The target is a DUF6894 domain-containing protein from Rhizobiaceae.

Target sequence: MSRYYFDLRNGDGPLRDEHGIEIGTRSDIVHEVTKILVGLASDELPTTDRATISVKVRDEDGKVLSVSTLFFRHEWIDVR

Starting antibody Fv, with its heavy (HC) and light (LC) chains each numbered sequentially: VH: QVQLVQSGAEVKKPGSSVKVSCKASGGTSSKKSMHWVRQAPGQGLEWMGEIFFRSGTADYNQRFKGRVTITADESTSTAYMELSSLRSEDTAVYYCARLDPNFFYLAFDIWGQGTLVTVSS VL: DIVMTQTPLSLSVTPGQPASISCRSSQSFDEPDRDNRVHWYLQKPGQSPQLLIYELSNRFSGVPDRFSGSGSGTDFTLKISRVEAEDVGVYYCMQGDYNLPTFGQGTKLEIK

Computed backbone of the complex, before any changes:
């Protein structure tokens, strides 16, 4: 078990995670990233036709382990 | 307010080693790492690696694999870069640089003054 | 490795004229967040590099508003709306991937 930090970036700019979460495995880290991305998307996507959401995972030393990005684009094509 | 102060210029012979220091002063950071970047005369910038003060672990650019050792002393807030088996093409200015922890992507907001290492036979 | 290619490699500008420096990355029209990994530095004569623009278009603290950054895909631009004598030096773009950050080869700006 180690503590990992999940920094966010979306249309409102970056938000640094000062709390972190105790996690035991890399698969659990990916699960947490996925939960965060899906949650943020649920809040953002209904109000826009374009969004980019990123999560950066840091360990206790500050080392960046991953950056994950979700990109959404919606376009009505029947209105021409 | 944060300053990075490096050790003085060095003249070295081929085959020897050099160890450059970088001391951070003038501020407090809750998260600490240090990067090393070099610049050969008339050339661009090349990232060499990073040291994490708390763990003492380092990550390296593969181009320097086996010749660079980056270390740190957390108690003095000092990082060190040692380059061994020096060649004339290692003649360069060596910089330490700091990542601002509030940036999402890697960007260096503070740089040391640079240390000229001259390798000549 | 991601190669950053700058053009021009040098330029001479009359004070008060605009200047534009281009930077092209070797990868990525397909990564929508890559634009925010691009940064710009100025190295004035005899000095260390200093951060000008971070994450595509944000001016670092103390940077005059005559500097601006833009771009998308693989093509990025630093613009100076009115060049001043203090702007002399070498400009570098950088991509800030945590795996291996890489710099452009530099653009030397001179006053004529």
């Amino acid at each position: 078990m180690s503590r990992y930090y999940f920094d966010l970036r979306n249309g409102d700019g970056p938000l640094r995670d000062e709390h972190g979460i105790e996690i035991g495995t890399r698969s659990d880290i990916v699960h947490e990233v996925t939960k965060i991305l899906v949650g943020l998307a649920s809040d953002e996507l209904p109000t826009t036709d374009r969004a980019t959401i990123s999560v950066k995972v840091r360990d206790e030393d500050g080392k960046v382990l991953s950056v994950s990005t979700l990109f959404f684009r919606h376009e009505w094509i029947d209105v021409r | 307010q944060v300053q990075l102060v490096q050790s003085g210029a060095e003249v070295k012979k081929p085959g020897s080693s050099v160890k450059v220091s970088c001391k951070a002063s003038g501020g407090t950071s809750s998260k600490k790492s240090m990067h090393w970047v070099r610049q050969a005369p008339g050339q661009g910038l090349e990232w060499m690696g990073e040291i994490f003060f708390r763990s003492g672990t380092a990550d390296y650019n593969q181009r320097f694999k086996g010749r660079v050792t980056i270390t740190a002393d957390e108690s003095t807030s000092t990082a060190y870069m040692e380059l061994s088996s020096l060649r004339s093409e290692d003649t360069a200015v060596y910089y330490c640089a700091r990542l601002d922890p509030n940036f999402f992507y890697l960007a260096f907001d503070i740089w040391g003054q640079g240390t000229l290492v001259t390798v000549s036979s | 490795d991601i190669v950053m290619t700058q053009t021009p490699l040098s330029l001479s500008v009359t004070p008060g004229q605009p200047a534009s420096i281009s930077c092209r990355s070797s990868q990525s029209f397909d990564e929508p967040d890559r634009d925010n990994r691009v940064h710009w530095y100025l190295q004035k004569p005899g000095q260390s590099p200093q951060l000008l623009i971070y994450e595509l278009s944000n001016r670092f603290s103390g940077v005059p508003d005559r500097f601006s950054g833009s771009g998308s895909g693989t093509d990025f631009t630093l613009k100076i709306s009115r060049v001043e004598a203090e702007d002399v030096g070498v400009y570098y773009c950088m991509q800030g991937d945590y795996n291996l950050p890489t710099f452009g080869q530099g653009t030397k700006l001179e006053i004529k």

All structures and binding effects described here are model predictions, not experimental findings.

## Candidate 1: HC F104->Q/LC P32->V

The HC F104->Q/LC P32->V variant, set against the starting design, is predicted to be a far weaker binder. In the starting design, HC F104 of CDR-H3 lies across target strand residues D7, L8, R9, S54, V55, K56 and V67, while LC P32 of CDR-L1 rests on target F71. The variant cannot be placed reliably on the target. Polar glutamine is probably a poor substitute for so well embedded a ring, although the two substitutions are not separated. The starting design remains the incumbent.

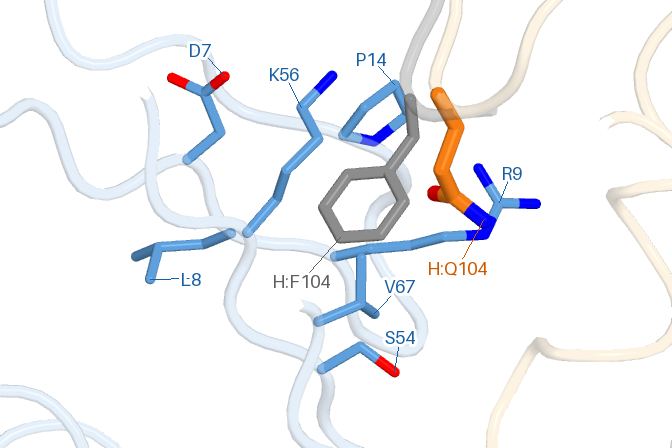
HC F104->Q is overlaid on the earlier pose near target D7, R9, K56 and V67, with the old side chain gray, the new one orange and target residues blue. In every panel, a dashed line is a polar contact in that particular model; the text counts only contacts that most of the models share.

## Candidate 2: HC Y105->W

The effect of HC Y105->W is to raise predicted affinity. The CDR-H3 tyrosine only grazes target S54 and V67, whereas tryptophan packs against V67, and HC R54 gains packing on target D61. The larger ring plausibly covers the hydrophobic valine more fully. This candidate becomes the incumbent.

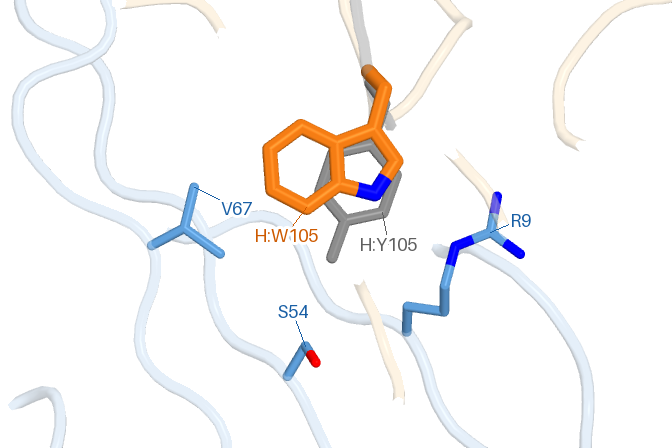
HC Y105->W is shown with target R9, S54 and V67.

## Candidate 3: HC K32->Y/LC E55->W

When HC K32->Y/LC E55->W is applied, binding is expected to weaken sharply. In the incumbent, LC E55 of CDR-L2 forms a salt bridge with target R9, and HC K32 of CDR-H1 brushes target E60 and D61. Both charges give way to bulky aromatics, and no dependable binding mode emerges. The lost salt bridge is a likely contributor.

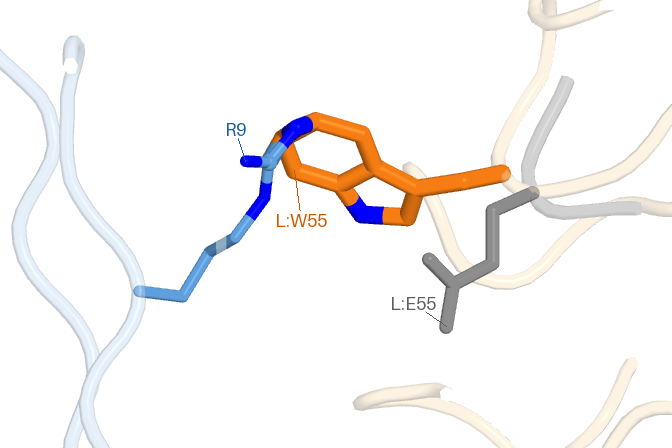
LC E55->W is shown beside target R9.

## Candidate 4: HC P101->Y/HC F103->Q

Compared with the incumbent, the HC P101->Y/HC F103->Q variant is modelled as a much weaker binder. HC P101 and HC F103 make backbone hydrogen bonds to target R16 and K56, respectively, but the variant's position on the target is uncertain. Because such bonds depend on loop shape, removing the rigid proline or the nearby ring may disturb the conformation of CDR-H3.

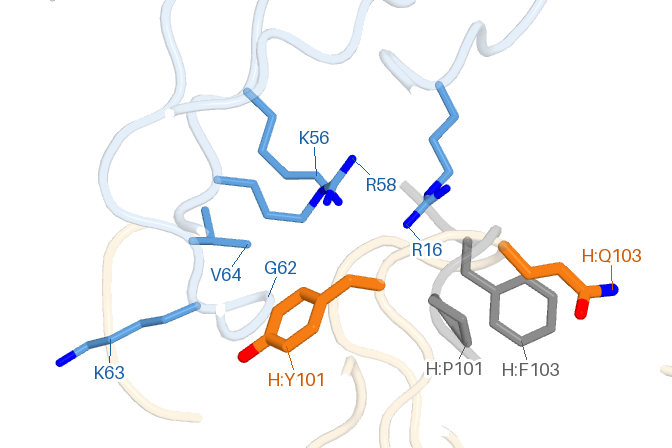
HC P101->Y/HC F103->Q is shown with target R16, K56, R58 and V64.

## Candidate 5: HC R54->P/HC F104->I

Introducing HC R54->P/HC F104->I greatly lowers computed affinity. HC R54 of CDR-H2 forms salt bridges with target E60 and D61, and HC F104 covers the target strands. Without them, the model finds no convincing complex. Proline removes a charge and restricts the backbone, while branched isoleucine lacks a flat face, so either could be responsible.

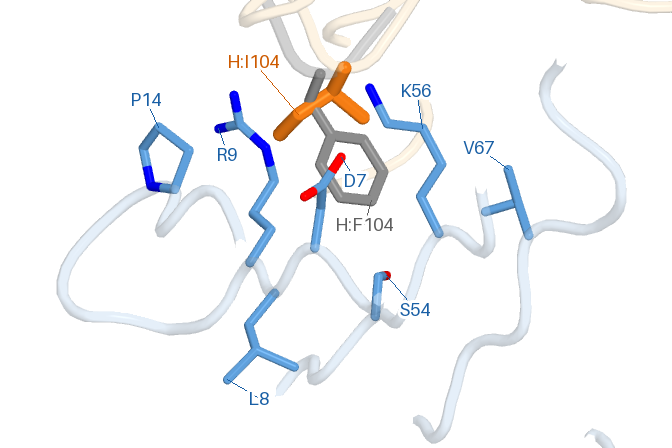
HC F104->I is overlaid on the earlier pose among target D7, L8, R9, K56 and V67.

## Candidate 6: HC F52->K

With HC F52->K, binding is predicted to weaken. Lysine retains the packing of this CDR-H2 position on target D61 and K63, but neighbouring HC R54 no longer packs on D61. A flexible cation close to target K63 may support this arrangement less well than a neutral ring.

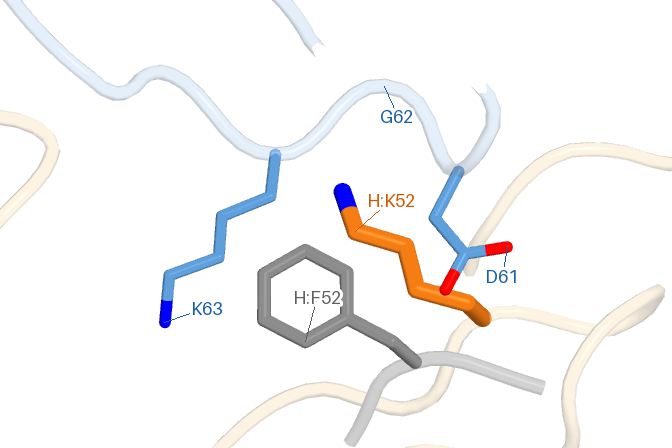
HC F52->K is shown against target D61, G62 and K63.

## Candidate 7: HC L99->E/LC P32->G

The HC L99->E/LC P32->G variant is a stronger predicted binder than the incumbent. Neither leucine nor glutamate at HC 99 in CDR-H3 touches the target consistently, and glycine at LC 32 only skims target T52 and F71, where proline packs. These contacts do not explain the gain. Both substitutions are carried forward in the new incumbent.

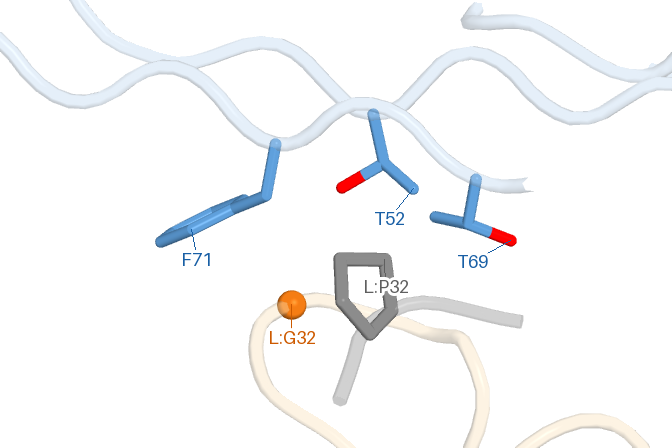
LC P32->G is shown with target T52, T69 and F71.

## Candidate 8: HC F52->N/HC W105->V

The effect of HC F52->N/HC W105->V is a large fall in predicted affinity. The incumbent sets HC F52 against target D61 and K63 and HC W105 against target V67, whereas the variant has no well-defined placement. Replacing two rings with small side chains probably sacrifices packing, though the share of each is unknown.

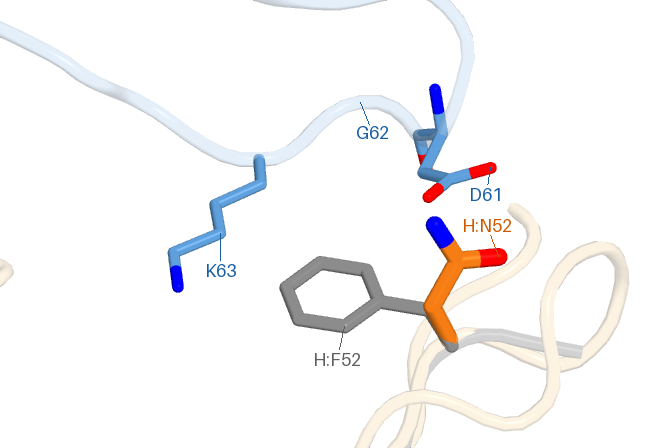
HC F52->N is overlaid on the earlier pose beside target D61, G62 and K63.

## Candidate 9: LC E31->I/LC D33->N

When LC E31->I/LC D33->N is applied, binding is expected to stay about the same. Isoleucine at LC 31 keeps the packing on target F71 and adds T69, while asparagine at LC 33 trades packing on target T52 for glancing contact with R50 and T52. These CDR-L1 changes may offset each other, or may both matter little. Neither is retained.

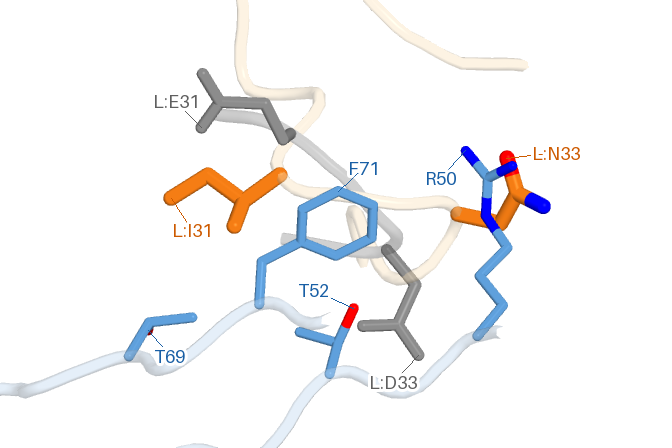
LC E31->I/LC D33->N is shown with target R50, T52, T69 and F71.

## Candidate 10: HC F103->I/LC Y98->W

Set against the incumbent, the HC F103->I/LC Y98->W variant is modelled as a stronger binder. Both positions lose a hydrogen bond to target K56, which HC I103 scarcely reaches. LC W98 of CDR-L3 nevertheless preserves the packing on target K56 and V64. Its broader ring may cover their aliphatic surfaces better, but the gain cannot be assigned to either substitution alone. This candidate becomes the incumbent.

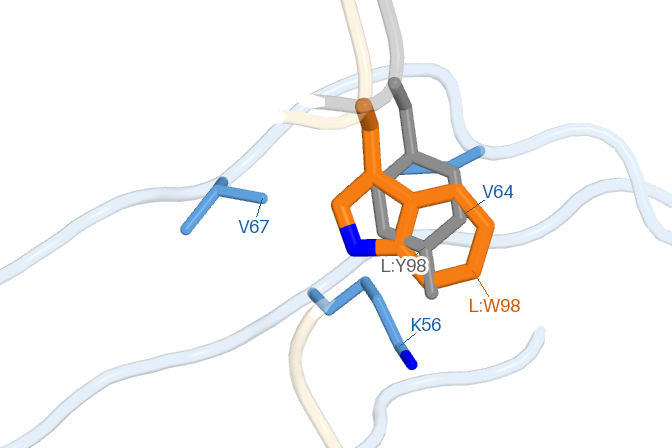
LC Y98->W is shown with target K56, V64 and V67.

## Candidate 11: HC M34->V/LC W98->P

Introducing HC M34->V/LC W98->P lowers computed affinity. Proline at LC 98 still meets target V64 but not K56, and LC N36 loses its packing on target R9. HC 34 in CDR-H1 makes no persistent target contact in either form. The missing indole is the more evident explanation, although an indirect HC effect remains possible.

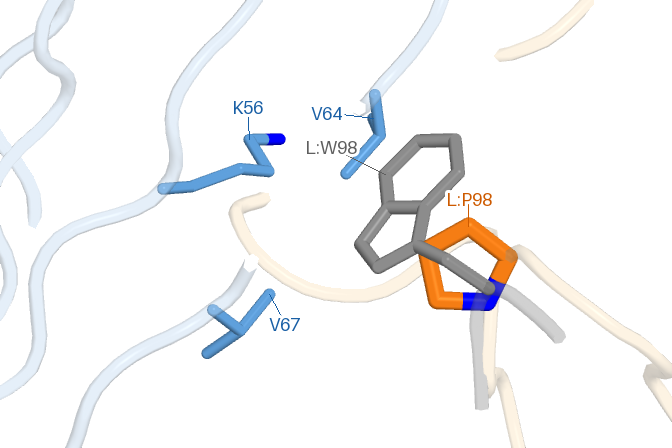
LC W98->P is shown with target K56, V64 and V67.

## Candidate 12: HC R54->E

With HC R54->E, binding is predicted to weaken severely. Arginine pairs with target E60 and D61, and the glutamate variant yields no reliable complex. This single substitution isolates the importance of the position, most likely because it turns attraction to an acidic loop into repulsion.

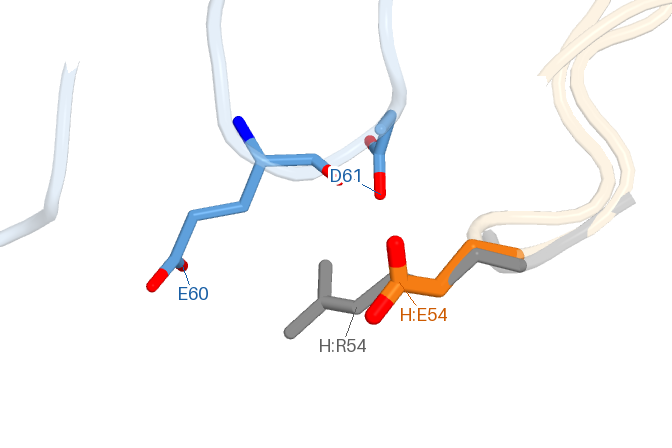
HC R54->E is overlaid on the earlier pose beside target E60 and D61.

## Candidate 13: LC E55->D

The LC E55->D variant is a weaker predicted binder than the incumbent. Both acids pack against target R9 and form a salt bridge with it, so the contacts alone do not account for the difference. Aspartate is one methylene shorter and may reach the arginine with poorer geometry.

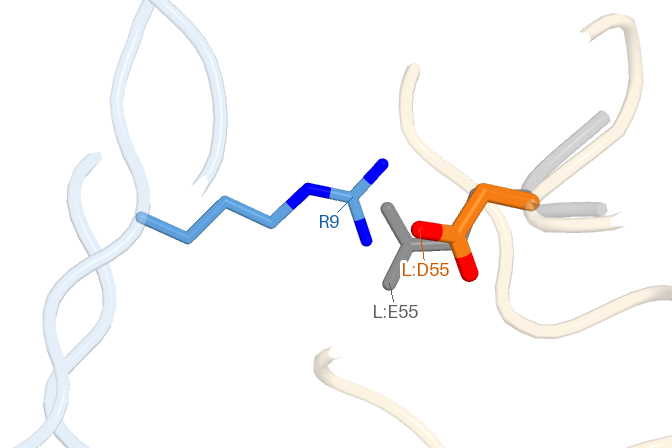
LC E55->D is shown beside target R9.

## Candidate 14: HC R54->Y/LC D33->S

The effect of HC R54->Y/LC D33->S is a steep drop in modelled affinity. In the incumbent, HC R54 bridges to target E60 and D61, while LC D33 lies only at the fringe of target R50, T52 and F71. The variant's binding mode is unresolved. Loss of the positive charge is the likelier cause, in keeping with HC R54->E, but the serine may contribute.

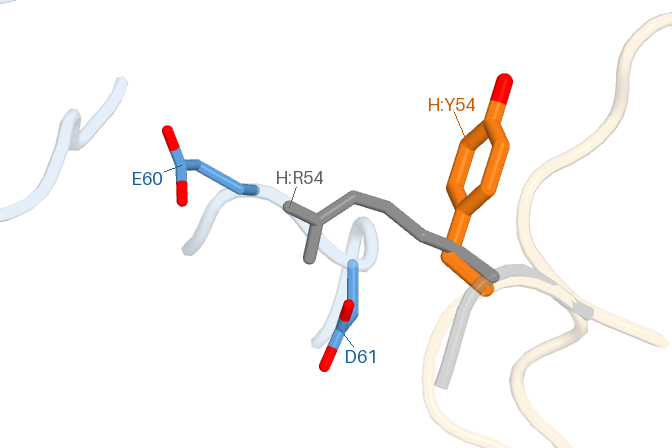
HC R54->Y is overlaid on the earlier pose beside target E60 and D61.

## Candidate 15: LC E55->G

When LC E55->G is applied, binding is expected to weaken. Glycine gives up both the salt bridge and the packing with target R9, and LC N36 also ceases to pack there. LC E31 and LC R34 gain backbone hydrogen bonds to the same arginine, but these apparently do not compensate.

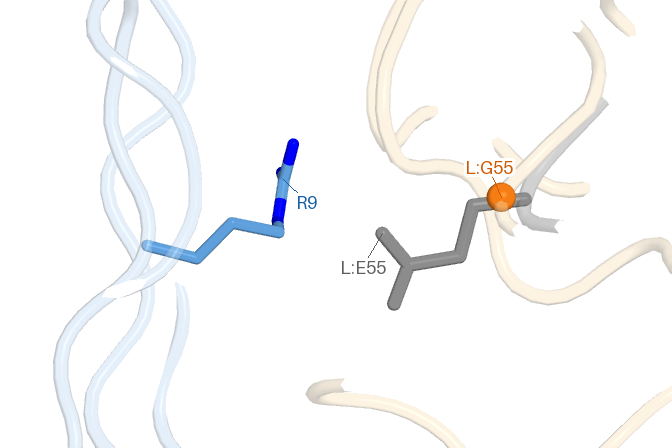
LC E55->G is shown beside target R9.

## Candidate 16: HC N102->Q/HC F104->M

Relative to the incumbent, the HC N102->Q/HC F104->M variant is predicted to be a far weaker binder. HC N102 lightly touches target P14 and R16, whereas HC F104 packs broadly on the strands and makes a backbone hydrogen bond to target K56. The variant cannot be positioned with confidence. Since methionine is also nonpolar, hydrophobicity alone may be insufficient at HC 104, though the glutamine could also disturb the loop.

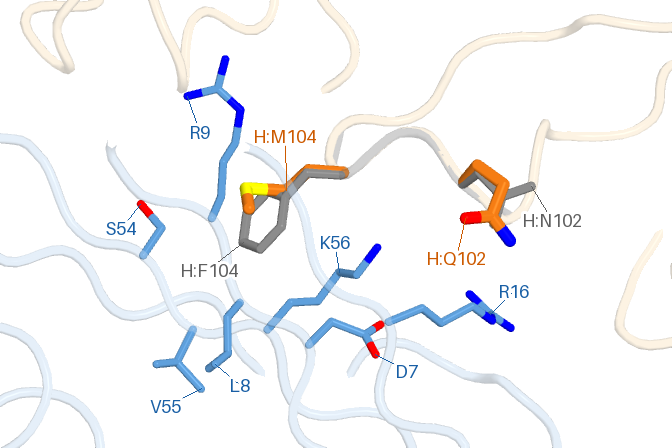
HC N102->Q/HC F104->M is overlaid on the earlier pose among target D7, R9, R16, S54 and K56.

## The resulting design

Candidate 10 is the best design overall, carrying HC L99->E/HC F103->I/HC Y105->W/LC P32->G/LC Y98->W. It is predicted to bind far more strongly than the starting design, and its interface is modelled with confidence.

Final sequence: VH: QVQLVQSGAEVKKPGSSVKVSCKASGGTSSKKSMHWVRQAPGQGLEWMGEIFFRSGTADYNQRFKGRVTITADESTSTAYMELSSLRSEDTAVYYCAREDPNIFWLAFDIWGQGTLVTVSS VL: DIVMTQTPLSLSVTPGQPASISCRSSQSFDEGDRDNRVHWYLQKPGQSPQLLIYELSNRFSGVPDRFSGSGSGTDFTLKISRVEAEDVGVYYCMQGDWNLPTFGQGTKLEIK

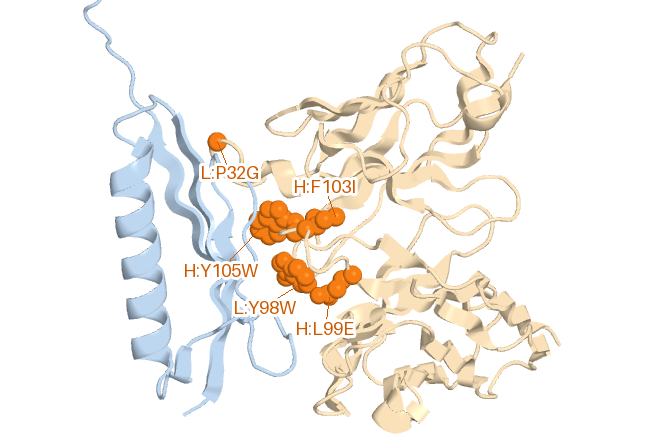
The whole final complex is shown with the target pale blue, the binder pale orange and the side chains that differ from the start as orange spheres.

The predictions favor aromatic packing on the target's strands, supported by complementary charges. HC F104 makes the broadest contact, and every candidate replacing it fares far worse, although each carries a second substitution. Tryptophan is preferred to tyrosine at HC 105, over target V67, and appears suitable at LC 98, over target K56 and V64. At the target loop spanning E60 to K63, the predictions favor phenylalanine at HC 52 and arginine at HC 54, while target R9 is best served by glutamate at LC 55. The salt bridge from HC D59 to target K63 and the backbone bond from HC P101 to target R16 also persist, though the first is never varied and the second never alone.

CDR-L1 positions LC 31 to 33 appear more tolerant, as does HC 103. The changes to avoid, on these predictions, are replacing the rings at HC 52, HC 104, HC 105 or LC 98 with nonaromatic side chains, shortening or removing the acid at LC 55, and neutralizing or reversing the positive charge at HC 54.